Designing a minibinder against a ferritin-like protein

The target is a ferritin-like protein from Actinomycetaceae.

Target sequence: MKNMSNKVVEDALQQGLVDLNALALQGKQIHWNLEGEGFQVLHEFLDTIITLARTSYDDLAERLVAIGGQPDGRAKTIADTTVLKPLDKGYIQVKKGYEVYEAALMAVSNKMKEFIPAVDDVDPLSSDLLIGTARELEKQAWFLRAHLGRLGK

Starting binder sequence: DEDDEGVTPEEREELAEELEKVMKEAEELWKEVEKNPDFVKRNVKLQISYKSILLMYKIYKKGLLSFSETAEFVEHIEEFIEDLSEEYEEFLQ

Computed backbone of the complex, before any changes:
């Protein structure tokens, strides 16, 4: 065992990987069920963000292994522990798709930011990974907000 | 926010010129880094960021961004250029 005081780092990496996994799943759920004018643009944003989420949770899981942790990406664990609110089943209107997914991006980013100060005290490499991930999530959220602000004008 | 209120035609043109300038700079830099496929494969997040910028640029060209949104977009492109330059310089060392 490398470092018994790594609990906060392991918790942060684990929470991040389950939330990013849930983010990717919800992105696909919205992608398949979009309905309404302008859905093509949101489809493209969703595909891009899903790739970001999947790349990012792999990065977090690999870091967790590197510090002696055991990533838990089982479907039940994701469903039980993610900070994301579950989506309703069924078709989703484009405007609502923007709103829901922007909120999901910010929820994942905000949760990571809660961990960052404590992680930085113990493991700057893991902190850097979380910071970079949160930055990219917030950039994507901004892109969705910018387009959402144009709807109905 | 009071989008476009009080914005002069000269200010609108200046921002549009700045956006085209940073967009061209981003495109030229990306073309340079693409010469190194290993860099692109290792920097998926930068590739994703560039794809998002290209998509937002399409929205901008349709006239769908306000003045303040366009100004924020310029800032995001500038940050992308800085990040890409830093990562590429490190890759080349």
């Amino acid at each position: 065992m490398k470092n018994m005081s790594n609990k906060v780092v392991e918790d942060a990496l684990q929470q991040g990987l389950v939330d990013l996994n849930a983010l990717a799943l919800q992105g696909k759920q919205i992608h398949w069920n979009l309905e309404g004018e302008g859905f093509q643009v949101l489809h493209e944003f969703l595909d891009t963000i899903i790739t970001l989420a999947r790349t990012s949770y792999d990065d977090l899981a690999e870091r967790l292994v590197a510090i002696g942790g055991q990533p838990d990406g089982r479907a039940k664990t994701i469903a039980d522990t993610t900070v994301l609110k579950p989506l309703d089943k069924g078709y989703i209107q484009v405007k609502k798709g923007y709103e829901v997914y922007e909120a999901a991006l910010m929820a994942v980013s905000n949760k990571m930011k809660e961990f960052i100060p404590a992680v930085d005290d113990v493991d700057p490499l893991s902190s850097d990974l979380l910071i970079g991930t949160a930055r990219e999530l917030e950039k994507q959220a901004w892109f969705l907000r910018a387009h959402l602000g144009r709807l109905g004008k | 926010d009071e989008d476009d209120e009080g914005v002069t035609p000269e200010e609108r043109e200046e921002l549009a010129e700045e956006l085209e300038k940073v967009m061209k700079e981003a495109e030229e830099l990306w073309k340079e880094v693409e010469k190194n496929p290993d860099f692109v494969k290792r920097n998926v997040k930068l590739q994703i960021s560039y794809k998002s910028i290209l998509l937002m640029y399409k929205i901008y060209k349709k006239g769908l961004l306000s003045f303040s949104e366009t100004a924020e977009f310029v800032e995001h492109i500038e940050e992308f250029i800085e990040d890409l330059s830093e990562e590429y310089e490190e890759f080349l060392q």

Every structure and every effect on binding described here is a computer prediction, not a measurement.

The first step makes Ser52Phe + Ile53Met + His76Ile in the starting binder, and the modelled interface deteriorates. In the reference, the best design so far, Ser52 hydrogen-bonds to target Gln140 and rests against target Phe143, Ile53 grazes that same ring, and His76 lies on target Trp142. The variant has no reliable pose and is dropped. Phenylalanine may be too large for the serine's place, though any of the substitutions could be responsible.

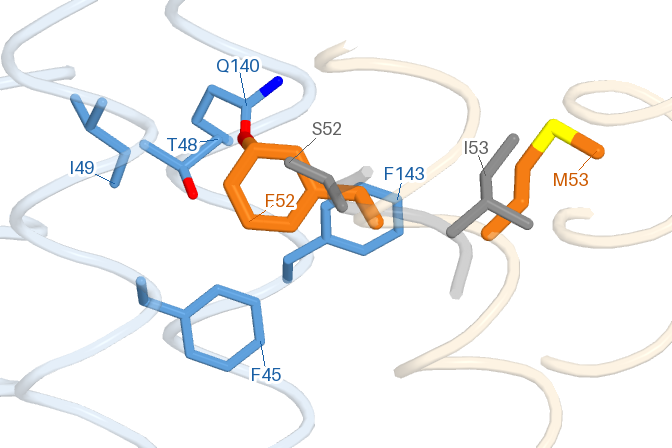
Ser52Phe + Ile53Met near target Phe45, Gln140 and Phe143, with old side chains gray, new ones orange and target residues blue. Only one of the repeated predictions is pictured each time, with dashes for its possible hydrogen bonds; the text goes by what most predictions agree on, which may be fewer bonds.

With Ser52Ala + Glu72Gly, the modelled interface is essentially unchanged. Ala52 still touches target Phe143 but cannot hydrogen-bond to target Gln140, while Gly72 gives up the glutamate's hydrogen bond and most of its contact with target Trp142. Neither bond appears essential in this design. The reference stays.

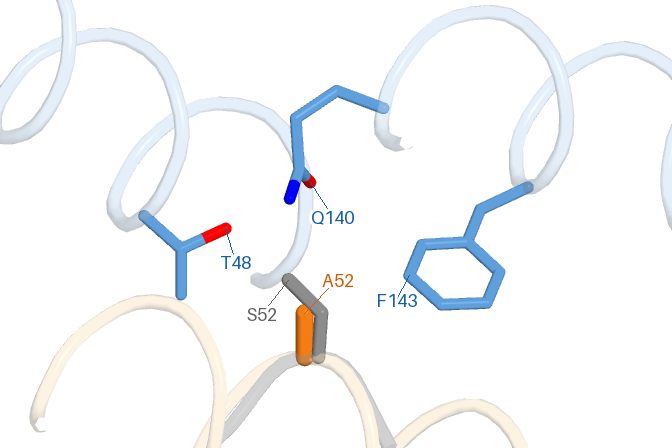
Ser52Ala beside target Thr48, Gln140 and Phe143.

Leu64Tyr leaves the modelled interface about level. This binder loop residue lies against target Arg150 and hydrogen-bonds to it through the backbone, which either side chain allows. Binder Asp1 gains a salt bridge to the same arginine without evident benefit, and the tyrosine is not kept.

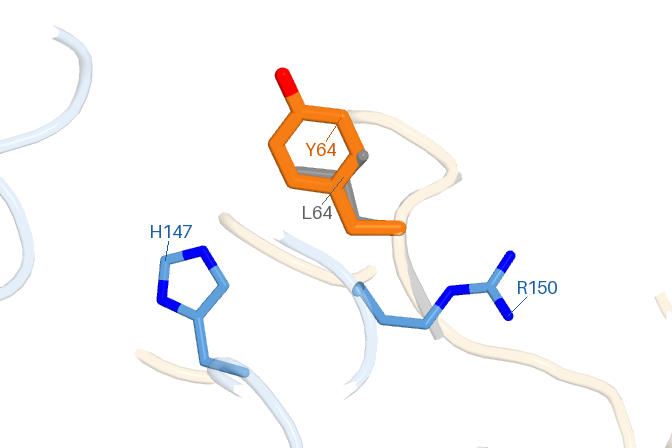
Leu64Tyr beside target His147 and Arg150.

Next comes Ser49Asn + Ile59Val + Glu69Val, and the modelled interface improves greatly. In the binder's third helix, Ser49 hardly reached target Glu136, whereas the longer Asn49 hydrogen-bonds to it. Val59 keeps the isoleucine's contact with target His147 but loses those with target Val41 and Phe45. In the fourth helix, Val69 adds target Trp142 to the contact Glu69 made with target Ala146, and binder Lys45 meanwhile leaves target Ser56.

A nonpolar side chain plausibly suits the tryptophan and alanine better than a carboxylate, which is costly to strip of water. The credit cannot be divided, however, and all three substitutions enter the new reference.

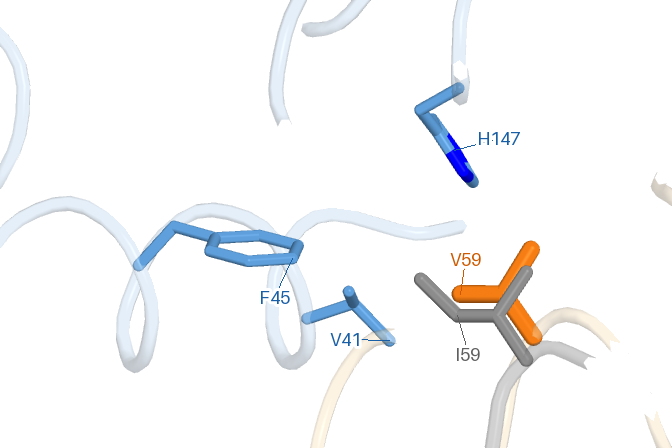
Ile59Val among target Val41, Phe45 and His147.

After Lys51Ser + Met56Glu, the modelled interface deteriorates sharply, and no dependable pose emerges. Binder Lys51 only brushed target Thr48, but Met56 lay against target Phe143 and Ala146. Placing a charge on that nonpolar patch is the likelier cause, although it is not tested alone. Both substitutions are discarded.

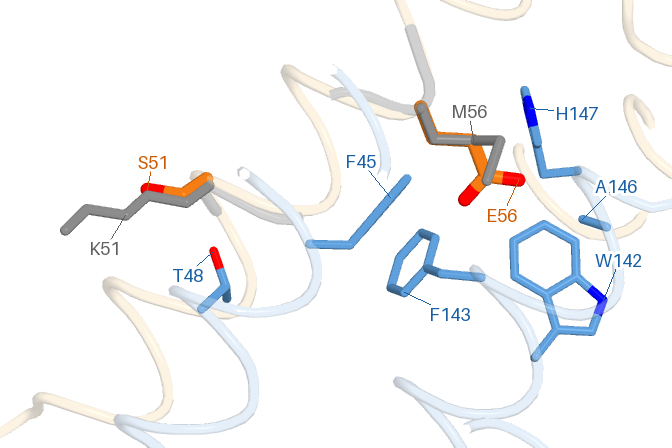
Lys51Ser + Met56Glu, laid onto the earlier design's pose, near target Thr48, Phe143 and Ala146.

Glu2Ala makes no appreciable difference to the modelled interface. Neither residue holds a lasting contact with the target from the binder's N-terminal loop, so the reference keeps its glutamate.

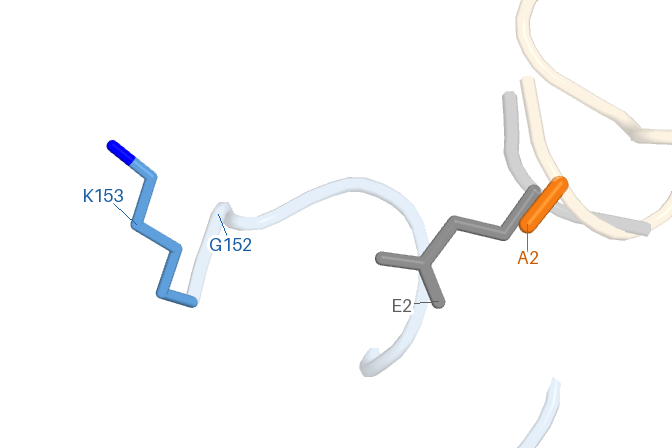
Glu2Ala with target Gly152 and Lys153.

The step Leu55Lys + Lys62Phe makes the modelled interface deteriorate severely. Binder Leu55 had rested on target Glu44 and Phe45, while Lys62 scarcely met target Val41. Lysine might seem a good partner for the glutamate, but it probably covers the neighboring aromatic ring less well than leucine. With no trustworthy pose and two changes at once, that remains an inference. The pair is dropped.

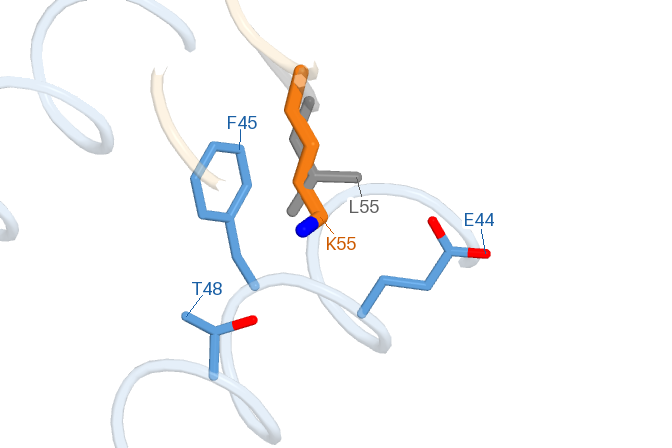
Leu55Lys beside target Glu44, Phe45 and Thr48.

Under Leu55Tyr + Val59Tyr, the modelled interface deteriorates markedly. Tyr55 still meets target Glu44 and Phe45, and Tyr59 still meets target His147, so the contacts do not explain the loss. Perhaps two bulky rings keep the binder's helix from settling closely. The reference retains leucine and valine.

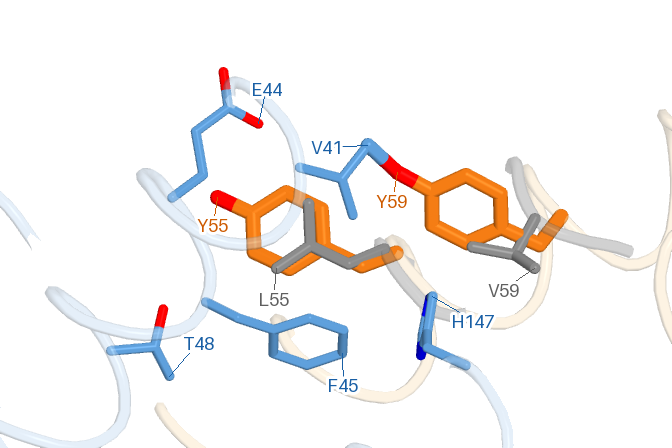
Leu55Tyr + Val59Tyr near target Val41, Glu44, Phe45 and His147.

With Asp3Ser, the modelled interface holds steady. Like its neighbor in the binder's loop, position 3 makes no persistent target contact before or after, and the substitution is not adopted.

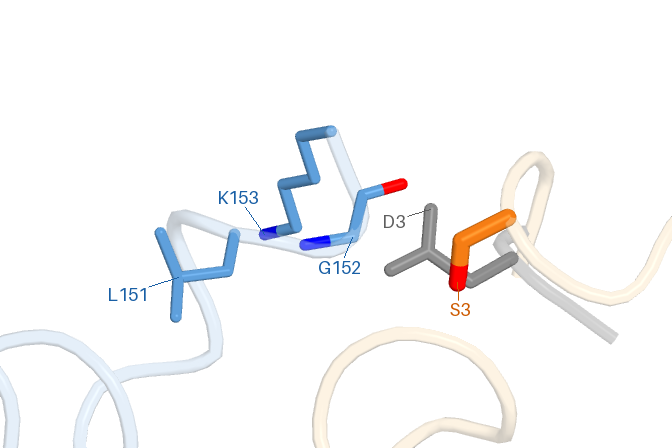
Asp3Ser with target Leu151, Gly152 and Lys153.

Ile48Val + Asn49Leu follows, and the modelled interface improves. Binder Val48 reaches the same target residues as isoleucine did, Thr48, Thr51 and Leu52, with a smaller side chain. Leu49 trades the hydrogen bond to target Glu136 for packing against target Lys139 and Phe143, whose hydrocarbon stem and ring can both accommodate a leucine. Either change could supply the gain, and both pass into the reference.

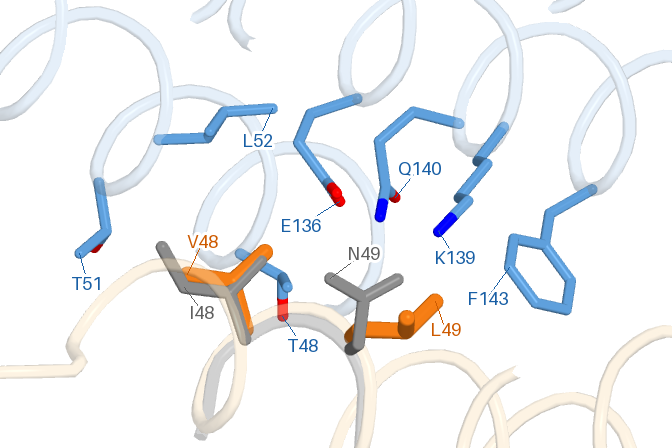
Ile48Val + Asn49Leu near target Thr48, Leu52, Glu136, Lys139 and Phe143.

Leu64Tyr, tried on this newer reference, again leaves the modelled interface much as it was. The backbone hydrogen bond and packing with target Arg150 persist, while binder Lys58 loses a salt bridge to target Glu44. The larger ring seems to offer nothing here, so leucine stays.

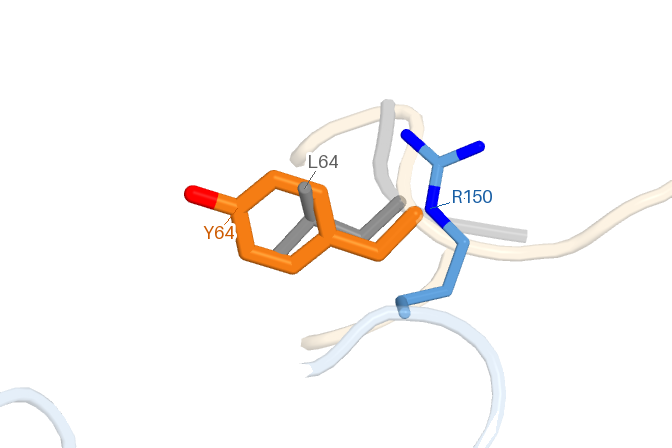
Leu64Tyr beside target Arg150.

When Ser52Asn + Glu72Ser is made, the modelled interface deteriorates. Asn52 keeps the serine's partners and adds contact with target Phe45 and a hydrogen bond to target Thr48, which binder Lys51 now also touches. Ser72 stays on target Trp142 without hydrogen-bonding to it. Elsewhere, binder Leu49 leaves target Lys139 and Phe143, and the binder's Leu64 backbone loses its bond to target Arg150.

Since glycine at 72 was tolerated alongside alanine at 52, the larger residue at 52 is the more suspect, possibly winning local contacts by displacing the helix. The reference stands.

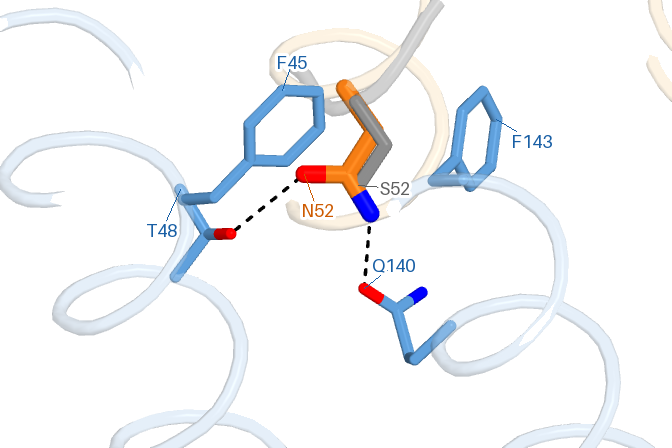
Ser52Asn among target Phe45, Thr48, Gln140 and Phe143.

With Met56Leu, the modelled interface improves. Methionine touched target Phe143 and Ala146, and leucine holds both while also reaching target Trp142 and His147. Its branched, less flexible side chain probably fills this largely aromatic patch more snugly. Nearby, binder Ser52 gains contact with target Phe45, binder Val59 shifts from target His147 to Arg150, and the binder's Leu64 backbone releases that arginine. Because the substitution is made alone, the gain belongs to it, and it joins the reference.

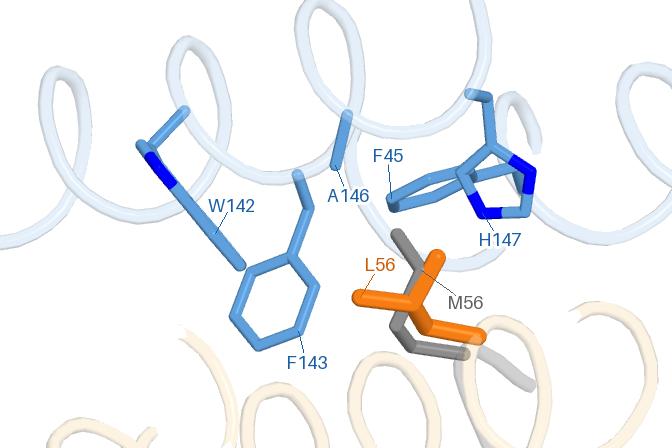
Met56Leu among target Trp142, Phe143, Ala146 and His147.

Leu49Asn + Leu64Gly is next, and the modelled interface improves. Asn49 gives up leucine's packing on target Lys139 and Phe143 but now hydrogen-bonds to both Glu136 and Gln140 of the target, as an amide that can donate and accept is equipped to do. Gly64 has only a faint contact with target Arg150, and binder Val59 regains target His147.

Position 49 has now gone from asparagine to leucine and back, improving both times in company with another substitution. Its preference may depend on its surroundings, or the companions may carry the gains. This variant becomes the reference.

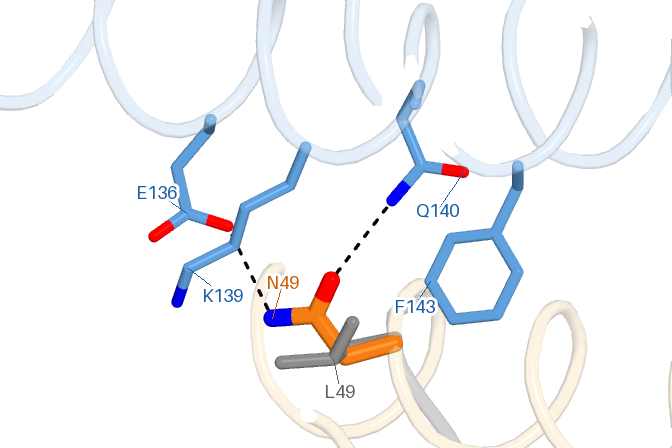
Leu49Asn beside target Glu136, Lys139, Gln140 and Phe143.

On making Ser52Gln + Glu72Met + Phe73Leu, the modelled interface deteriorates steeply. Gln52 adds a hydrogen bond to target Thr48 but leaves target Phe143. Met72 touches target Trp142 without a hydrogen bond, and Leu73 loses the phenylalanine's hold on both of those aromatic residues. Binder Asn49 also loses its hydrogen bonds, and binder Val44 parts from target Thr55.

New salt bridges from binder Asp1 and Asp3 to target Lys153 do not compensate. Crowding at 52 and lost aromatic packing at 73 could both contribute, and nothing is carried forward.

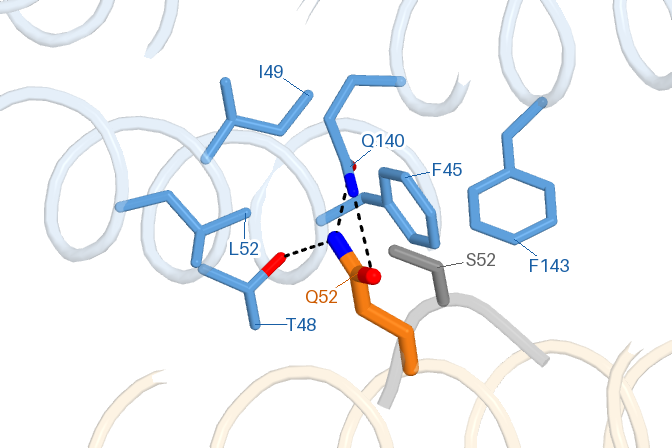
Ser52Gln among target Phe45, Thr48, Gln140 and Phe143.

Asn49Ser + Glu72Asp shortens two side chains, and the modelled interface deteriorates. Ser49 only skims target Glu136 and Gln140, and Asp72 touches target Trp142 without the glutamate's hydrogen bond. Both seem too short to bond with their partners. Losing the bond at 72 was tolerated earlier, which points tentatively to position 49. The reference is unchanged.

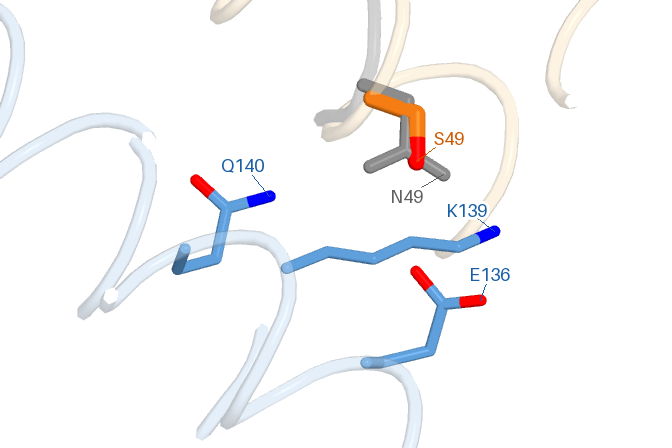
Asn49Ser beside target Glu136, Lys139 and Gln140.

With Ser66Pro + Phe73Asp + Asp83Arg, the modelled interface deteriorates heavily, leaving no credible pose. Binder Ser66 had no stable target contact, though proline could constrain its loop. Asp73 puts a charge where phenylalanine lay against target Trp142 and Phe143, and Arg83 replaces a salt bridge to target Lys139 with a like charge. Any of these might do harm, and the variant is set aside.

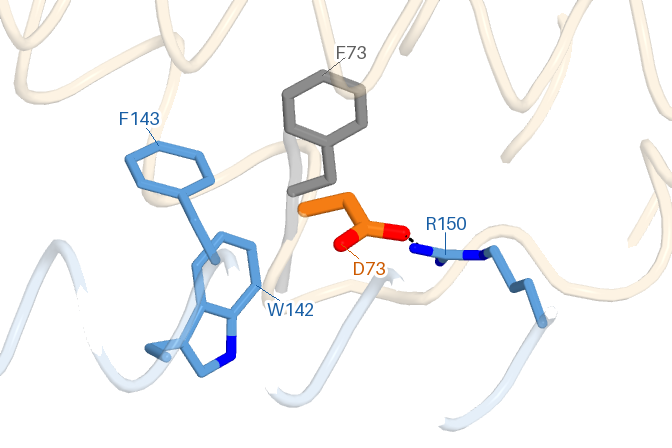
Phe73Asp near target Trp142, Phe143 and Arg150.

The best design overall is therefore the reference produced by Leu49Asn + Leu64Gly. Relative to the start it carries Ile48Val + Ser49Asn + Met56Leu + Ile59Val + Leu64Gly + Glu69Val, and its modelled interface is greatly improved and confidently predicted.

Final binder sequence: DEDDEGVTPEEREELAEELEKVMKEAEELWKEVEKNPDFVKRNVKLQVNYKSILLLYKVYKKGGLSFSVTAEFVEHIEEFIEDLSEEYEEFLQ

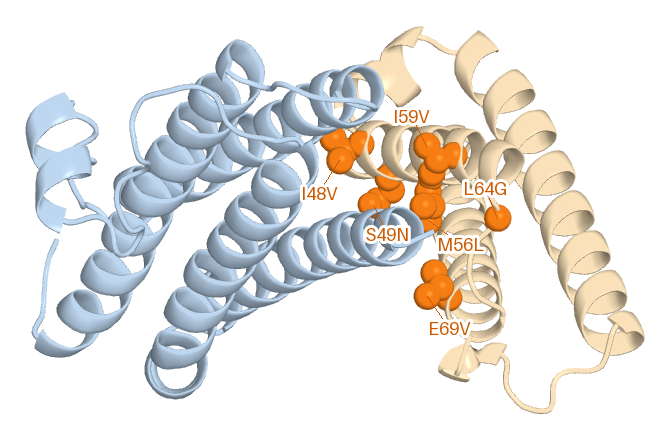
The whole final complex, with the target pale blue, the binder pale orange and side chains that differ from the start as orange spheres.

The predictions favor a binder that covers target Trp142, Phe143, Ala146 and His147 with well-fitted nonpolar side chains from its third and fourth helices. Leucine at binder position 56 has the clearest support, accompanied by Val69 and Phe73, with Ile53 on target Phe143 and Glu72 and His76 on target Trp142. Along the third helix, modest aliphatic residues suit the remaining surface: binder Val44 on target Thr55, Val48 on target Thr48, Thr51 and Leu52, Leu55 on target Glu44 and Phe45, and Val59 on target Val41, His147 and Arg150.

Among the polar contacts, the predictions favor asparagine at binder position 49, long enough to reach target Glu136 and Gln140, although leucine also served there. Position 52 appears to need a small residue, serine or alanine, and binder Asp83 supplies a complementary charge for target Lys139. The substitutions tried at binder positions 2 and 3, and tyrosine at 64, offer no predicted gain. With the caution that these changes were tested in combinations, the predictions argue against enlarging binder position 52, placing charges at 55, 56 or 73, putting bulky rings at 55 and 59, and giving up the aromatic ring at 73.